Client: The target is a DUF2384 domain-containing protein from Lacihabitans: MGLFVVEDVQYTYGSTPKERSVLDIIKSVREGMKYDSFANLSLKMPFTISEWSSFLHVSERTMLRYKNDNLSFDAAQTDKIYQLSMIYEKGLSVFGEKVYFDIWLNTQNVALGGLKPKELLDNSFGLGLVSDELIRIEHGVLA

The starting nanobody, numbered sequentially, is: QVQLVESGGGLVQPGRSLRLSCAASGYDFSLFSRAWYRQAPGKQRELVASILYSGSTNYADSVKGRFTISRDNGKNTVYLQMNSLKPEDTAVYYCNVWLFDYWGQGTQVTVSS

A model of the two together, with the target as the first chain:
Amino acid sequence: MGLFVVEDVQYTYGSTPKERSVLDIIKSVREGMKYDSFANLSLKMPFTISEWSSFLHVSERTMLRYKNDNLSFDAAQTDKIYQLSMIYEKGLSVFGEKVYFDIWLNTQNVALGGLKPKELLDNSFGLGLVSDELIRIEHGVLA
Amino acid sequence: QVQLVESGGGLVQPGRSLRLSCAASGYDFSLFSRAWYRQAPGKQRELVASILYSGSTNYADSVKGRFTISRDNGKNTVYLQMNSLKPEDTAVYYCNVWLFDYWGQGTQVTVSS
Repeated sequence: MGLFVVEDVQYTYGSTPKERSVLDIIKSVREGMKYDSFANLSLKMPFTISEWSSFLHVSERTMLRYKNDNLSFDAAQTDKIYQLSMIYEKGLSVFGEKVYFDIWLNTQNVALGGLKPKELLDNSFGLGLVSDELIRIEHGVLA
Repeated sequence: QVQLVESGGGLVQPGRSLRLSCAASGYDFSLFSRAWYRQAPGKQRELVASILYSGSTNYADSVKGRFTISRDNGKNTVYLQMNSLKPEDTAVYYCNVWLFDYWGQGTQVTVSS
């Protein structure tokens, strides 16, 4: 199962179509997501600007500045926005309807130590717990 | 930056088939819902087909049984197989990544004798 056995260390990254696709992703993340793009997706997700500020580890004042000047989020913030977006898409698929998933995000959950799932979205361990719970629900293992 | 590029449109006779492709770059969208919309002259853009993260699909009533949406996550690409084309299917077809509201520039499909 050795997927990446490298026999020639001189092989340069980006010389195959797959590797060029990964380089494009890295470039996009490094350029950062503009606030207007973030604003569009945030309208579809059930989080306040205060909650987003917590998830992205920026002040609400900084978020307002990004909004007013259409600034780009940095690479780490952009990556976090994409990670939260992937979890949200998974939840929509698992629950079938937005209203049910949005309620789940905001409801205390025994499987998550009595916390609301949305309270766990501000750090990588919490994202992992929420993602794992969604996977269990998706595969028919009821919580 | 994220780009979506549609291809595969053209002029065809009624009853024929076309396969549209939408290649995405700038991020891996394999875990996101993808969709095809179309816009005929003077009309609003309408949803044609969608495919969710789970693989579940949804179709407009006007295309059910004739169109099939599919995806190849290894190529970051979504497809629309359009069979039994009718003049009413004439439109510019757009793909999008639903959550981010990312759109391609569109590909023209014209169904005419």

Where does it sit?

Consultant: On a mostly helical surface. The binder's CDR1 meets target Ile25, Met86 and Glu89, CDR2 lies by Ser93, and CDR3 reaches Lys44, Met45 and Tyr82. All structures and verdicts on binding here come from computation, not measurement. Each trial changes the best binder so far, the parent sequence.

Client: The first trial is leucine 99 to phenylalanine. The leucine packs against target Lys44, Met45, Ser85 and Glu89.

Consultant: That is predicted to be damaging. The binder docks differently, with Phe99 against target Met86, Ile87 and Ser131. The ring may fit poorly in leucine's space.

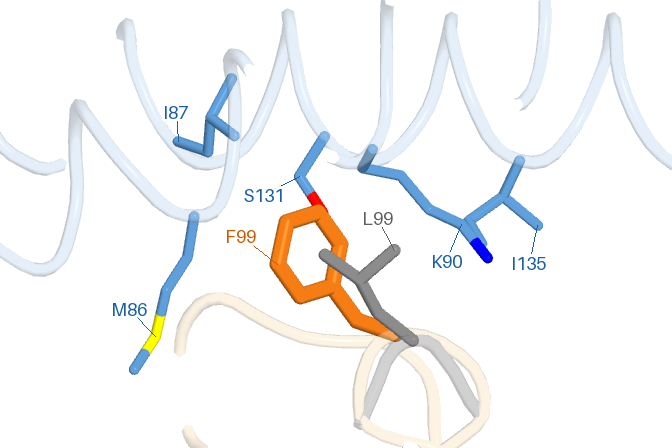
Leucine 99 to phenylalanine near target Met86, Ile87 and Ser131, with the old side chain gray, the new orange and target residues blue. These views use one predicted model apiece and draw its polar contacts as dashes; the text follows the consensus of the predictions, so the two can differ.

Client: What about leucine 31 to glutamate, serine 54 to glycine and phenylalanine 100 to tyrosine? Leu31 contacts target Met86, Ser54 grazes Ser93, and Phe100 touches Met33, Leu41, Tyr82 and Ser85.

Consultant: They are expected to hurt badly, and no reliable placement emerges. Adding charge or a hydroxyl at greasy contacts could be costly, but the changes cannot be separated.

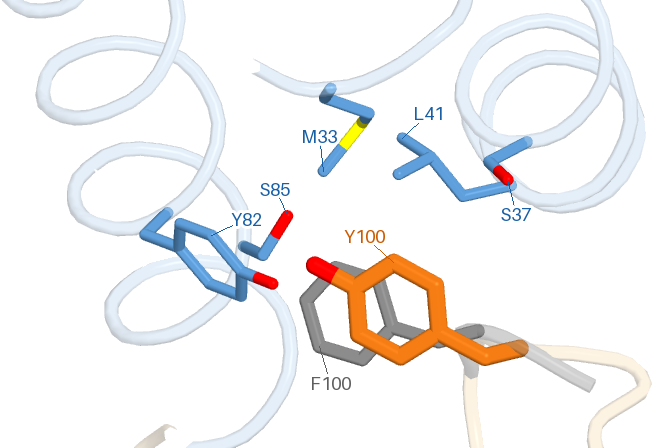
Phenylalanine 100 to tyrosine, with target Met33, Leu41 and Tyr82.

Client: Take glycine 26 to isoleucine, tryptophan 98 to phenylalanine and phenylalanine 100 to tryptophan. Gly26 brushes target Asp24, Ile25 and Ser28; Trp98 packs against Lys44 and Leu92, with a backbone hydrogen bond to Lys44.

Consultant: The modelled interface deteriorates. In a different orientation, Phe98 meets target Lys90 and Ile135, Trp100 meets Val22, Ile25 and Met86, and the new isoleucine hardly engages. Resizing both rings may spoil CDR3's fit.

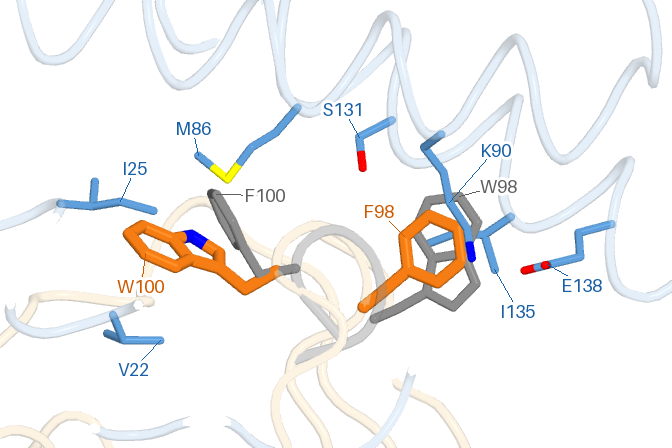
Tryptophan 98 to phenylalanine and phenylalanine 100 to tryptophan, with target Ile25, Met86 and Ile135.

Client: And phenylalanine 100 to leucine, at that contact with target Met33, Leu41, Tyr82 and Ser85?

Consultant: It is predicted to be advantageous and becomes the parent sequence. Leu100 keeps only target Tyr82, but binder Asp28 gains a salt bridge to Lys18, Leu99 reaches Tyr88, and Asp101 reaches Asn40. Less bulk may let the loops settle.

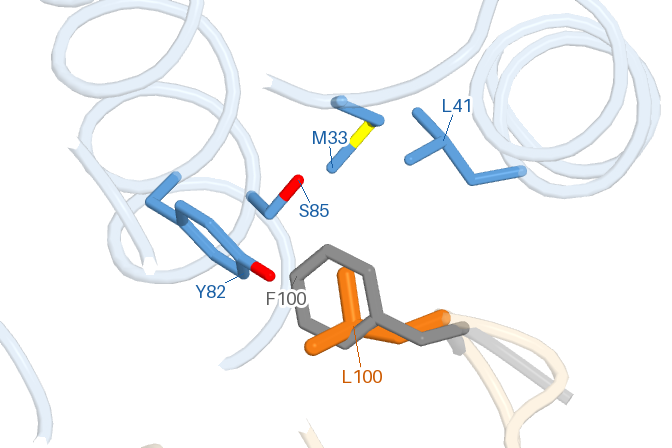
Phenylalanine 100 to leucine, with target Leu41 and Tyr82.

Client: Next come tyrosine 27 to isoleucine, phenylalanine 32 to glutamine and leucine 99 to lysine. Tyr27 rests on target Ile25 and Tyr82, Phe32 on Ser85, Met86 and Glu89, and Leu99 between Met45 and Glu89.

Consultant: This is far inferior by the score. The binder reorients: Ile27 meets target Ile26, Gln32 has no lasting partner, and Lys99 hydrogen-bonds to Gln83. Making two hydrophobic contacts polar probably contributes.

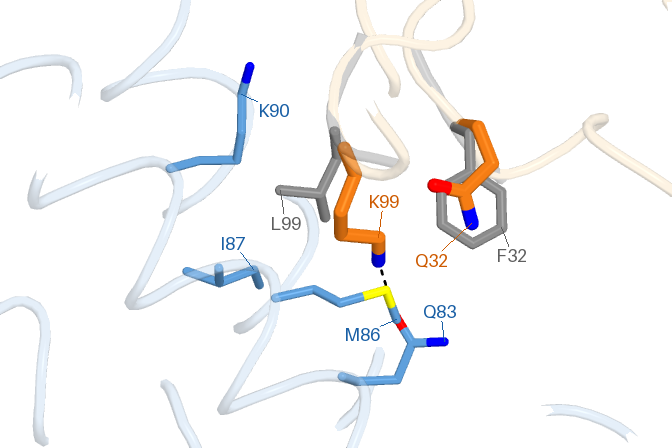
Leucine 99 to lysine and phenylalanine 32 to glutamine, with target Gln83, Met86 and Ile87.

Client: How does tryptophan 98 to glycine fare, at the contact with target Lys44 and Leu92?

Consultant: It is predicted to destabilize the complex. The binder sits elsewhere, with Gly98's backbone bonded to target Lys90. The indole's broad packing surface probably helps hold the original position.

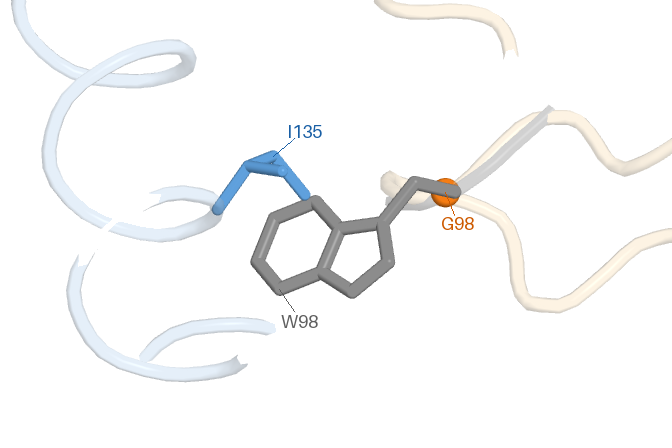
Tryptophan 98 to glycine, with target Ile135.

Client: Consider leucine 31 to phenylalanine, serine 33 to threonine and tyrosine 53 to threonine. Leu31 touches target Met86, Ser33 hydrogen-bonds to Glu89, and Tyr53 bonds to Lys90 and packs against it and Ser93.

Consultant: The modelled interface improves, and all three are kept. Phe31 stays on target Met86, and Thr33 retains the backbone and side-chain bonds to Glu89. Thr53 only skims the surface, and binder Asp28 loses its salt bridge. Aromatic rings suit methionine, but these contacts do not explain the gain or single out a change.

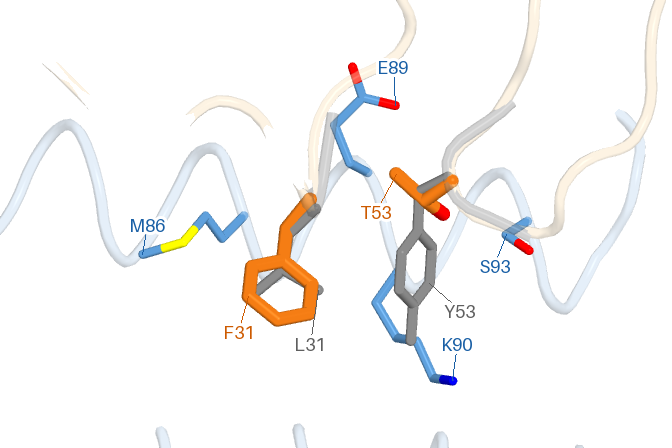
Leucine 31 to phenylalanine and tyrosine 53 to threonine, with target Met86, Lys90 and Ser93.

Client: What of threonine 33 to arginine, where the threonine bonds to target Glu89?

Consultant: That is predicted to be severely damaging, with no trustworthy docking. Despite the complementary charge, arginine is probably too long for a close bond that serine and threonine both make.

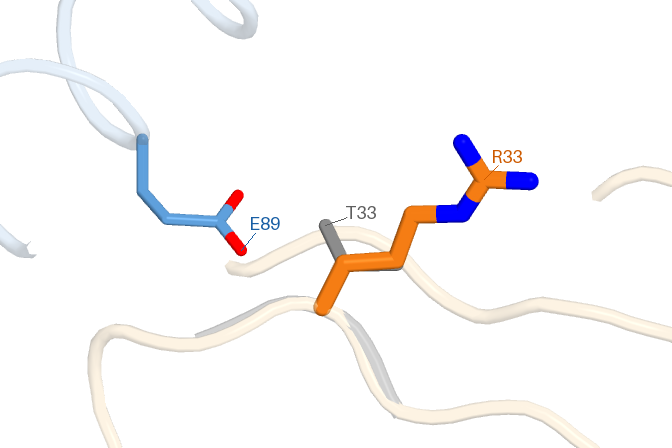
Threonine 33 to arginine, with target Glu89.

Client: And glycine 26 to serine? The glycine's backbone bonds to target Ser28.

Consultant: The change is expected to hurt greatly. Ser26 merely brushes target Asp24. Binder Tyr27 trades Tyr82 for Asp24, Phe31 loses Met86, and Gln1 loses its bond to Glu31. CDR1 seems to rearrange without enough new packing to compensate.

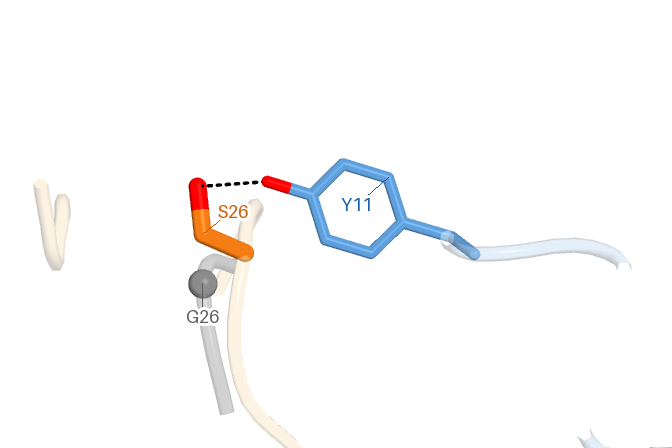
Glycine 26 to serine, with target Tyr11.

Client: Now glycine 26 to glutamine with phenylalanine 32 to isoleucine, at the contacts with target Ser28 and with Ser85, Met86 and Glu89, respectively.

Consultant: The modelled interface deteriorates sharply. Differently docked, Gln26 makes a backbone bond to target Arg20, and Ile32 scarcely reaches Ile25. Either change could dislodge CDR1.

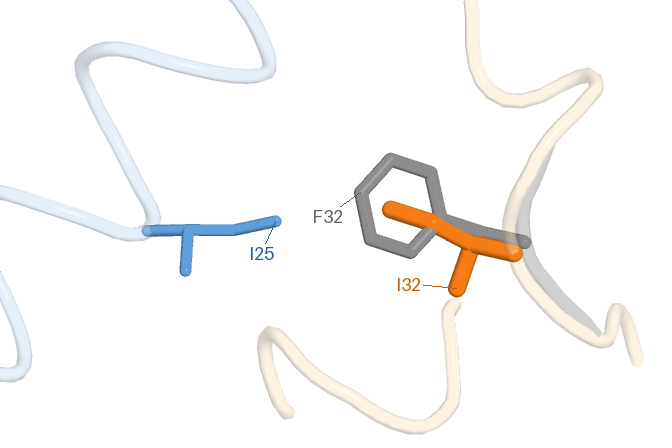
Phenylalanine 32 to isoleucine, with target Ile25.

Client: What about phenylalanine 31 to arginine, threonine 53 to histidine and leucine 99 to histidine? Phe31 covers target Met86, Thr53 skims Glu89 and Ser93, and Leu99 lies against Met45 and Tyr88, among others.

Consultant: They are predicted to destabilize the complex severely, leaving no dependable arrangement. Polar groups at two hydrophobic contacts are a plausible cause.

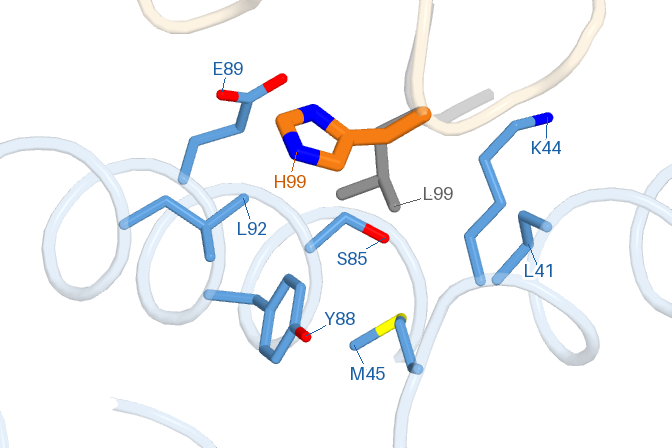
Leucine 99 to histidine, with target Met45, Ser85 and Tyr88.

Client: Take phenylalanine 29 to valine and phenylalanine 32 to tyrosine. Phe29 has no consistent partner, while Phe32 contacts target Ser85, Met86 and Glu89.

Consultant: The pair is inferior by the score. The binder moves, and neither new residue keeps a stable contact. The hydroxyl may not fit, or Phe29 may support the loop from within.

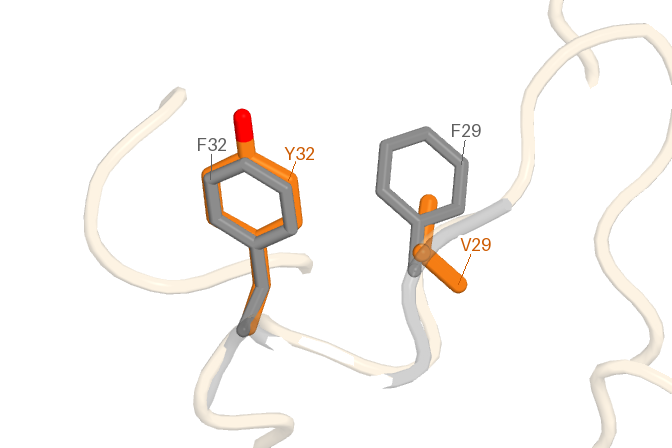
Phenylalanine 29 to valine and phenylalanine 32 to tyrosine.

Client: And tryptophan 98 to phenylalanine alone, against target Lys44 and Leu92?

Consultant: This is predicted to be very damaging, and no convincing placement appears. The site seems to need the larger indole, though contacts do not explain why the penalty looks greater than with glycine.

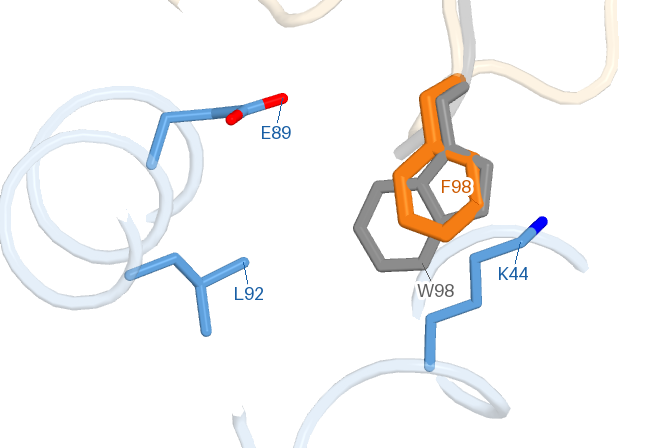
Tryptophan 98 to phenylalanine, with target Lys44 and Leu92.

Client: Next is glycine 26 to serine with aspartate 28 to leucine. Gly26 bonds to target Ser28, and Asp28 grazes Ile25.

Consultant: Together they are expected to help, and both enter the parent sequence. The binder shifts: Ser26 brushes target Asp24, Leu28 packs against Asp24 and Ile25, and Tyr27 leaves Ile25 and Tyr82 for Arg20 and Ser21. Since serine alone fares badly, leucine makes the difference, probably by covering target Ile25 and removing a negative charge near Asp24. Leucine without serine is untested.

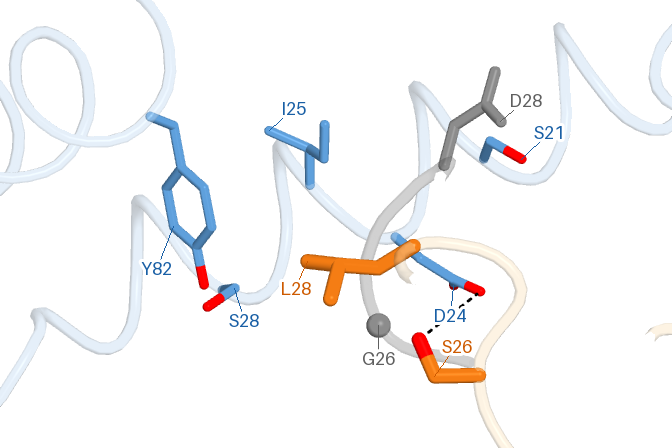
Glycine 26 to serine and aspartate 28 to leucine, with target Ser21, Asp24 and Ile25.

Client: Consider tyrosine 27 to phenylalanine, threonine 53 to asparagine and leucine 100 to valine. Tyr27 engages target Arg20, Ser21 and Asp24, Thr53 now bonds to Ser93, and Leu100 just reaches Leu41.

Consultant: The modelled interface deteriorates markedly. Phe27 and Val100 keep their predecessors' contacts, but Asn53 loses the bond. As the binder shifts, Leu28 loses target Asp24 and Phe31 loses Val22. These small losses may add up, with no clear culprit.

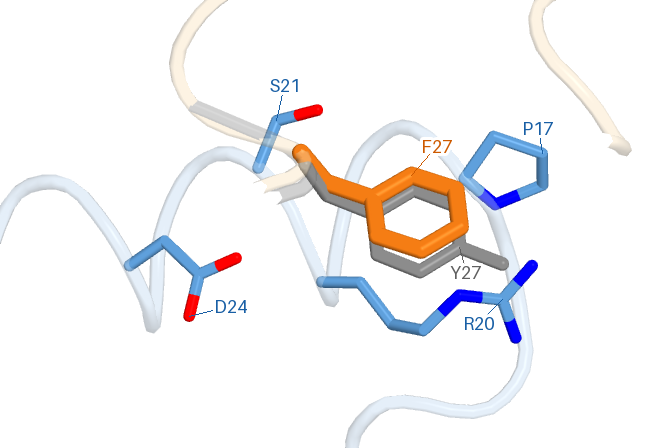
Tyrosine 27 to phenylalanine, with target Arg20, Ser21 and Asp24.

Client: How about serine 54 to asparagine and leucine 99 to tryptophan? Ser54's backbone bonds to target Ser93, and Leu99 packs against Leu41, Met45 and Ser85.

Consultant: They are expected to hurt considerably. Trp99 meets target Lys44, Met45, Tyr88 and Leu92, but binder Asn54 and Thr53 lack the Ser93 bonds, Leu52 loses Leu92, and Phe32 loses Glu89. The bulky ring may wedge the neighboring loops away, although asparagine could contribute.

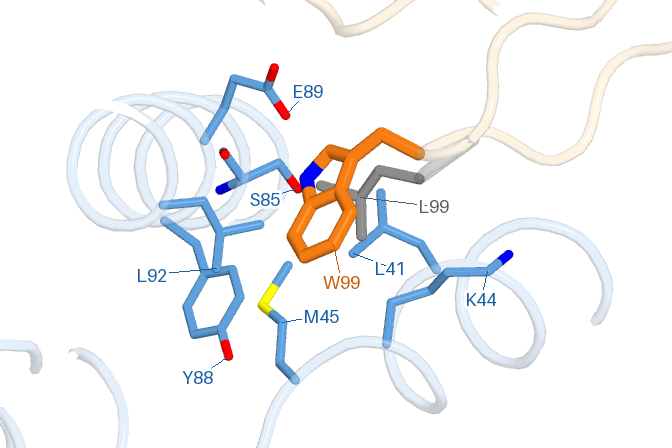
Leucine 99 to tryptophan, with target Met45, Tyr88 and Leu92.

Client: And serine 54 to glycine, at that bond to target Ser93?

Consultant: It is predicted to be tolerated, with no clear gain, so the parent sequence stays. Gly54 keeps the backbone bond, while binder Thr53 trades its Ser93 bond for packing on Glu89. Serine's side chain appears dispensable.

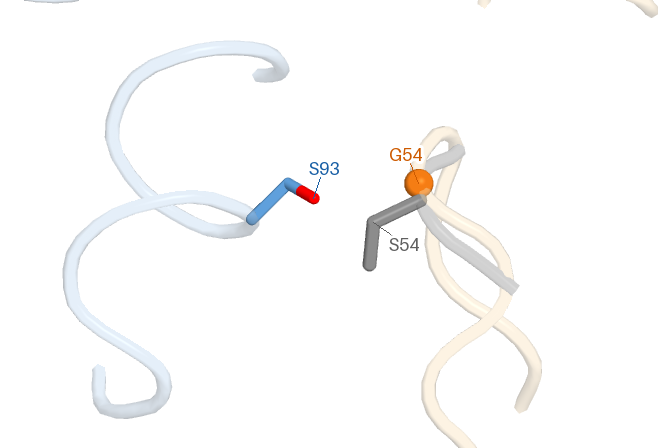
Serine 54 to glycine, with target Ser93.

Client: Which design is best overall?

Consultant: The one carrying Ser26, Leu28, Phe31, Thr33, Thr53 and Leu100. It is far superior to the start by the score, with a confidently predicted interface: QVQLVESGGGLVQPGRSLRLSCAASSYLFSFFTRAWYRQAPGKQRELVASILTSGSTNYADSVKGRFTISRDNGKNTVYLQMNSLKPEDTAVYYCNVWLLDYWGQGTQVTVSS

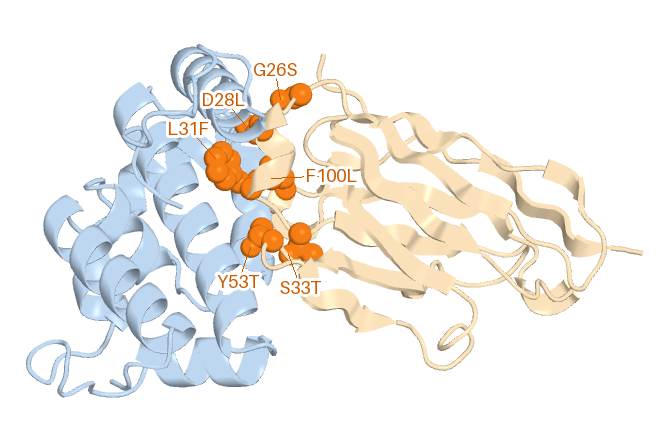
The final complex, target pale blue and binder pale orange, with changed side chains as orange spheres.

Client: What does this target want from a binder?

Consultant: The predictions favor hydrophobic packing supported by short hydrogen bonds. In CDR3, they favor Trp98 against target Lys44, Tyr88 and Leu92, Leu99 against Leu41 and Met45, and leucine over phenylalanine at 100. Binder Asp101 adds a salt bridge to target Lys44.

In CDR1, they favor Leu28 over target Ile25, Phe31 across Val22, Ile25 and Met86, Phe32 against Tyr82, Ser85 and Glu89, and a small hydroxyl residue at 33 for Glu89. Binder Tyr27 bonds through its backbone to target Ser21 and Asp24, while CDR2 holds Ser93 through Thr53 and the backbone at 54.

They disfavor a smaller residue at binder position 98, phenylalanine at 99, arginine at 33, and Ser26 without Leu28. Polar replacements at 31, 32 and 99 also look risky, though that evidence comes only from combined changes.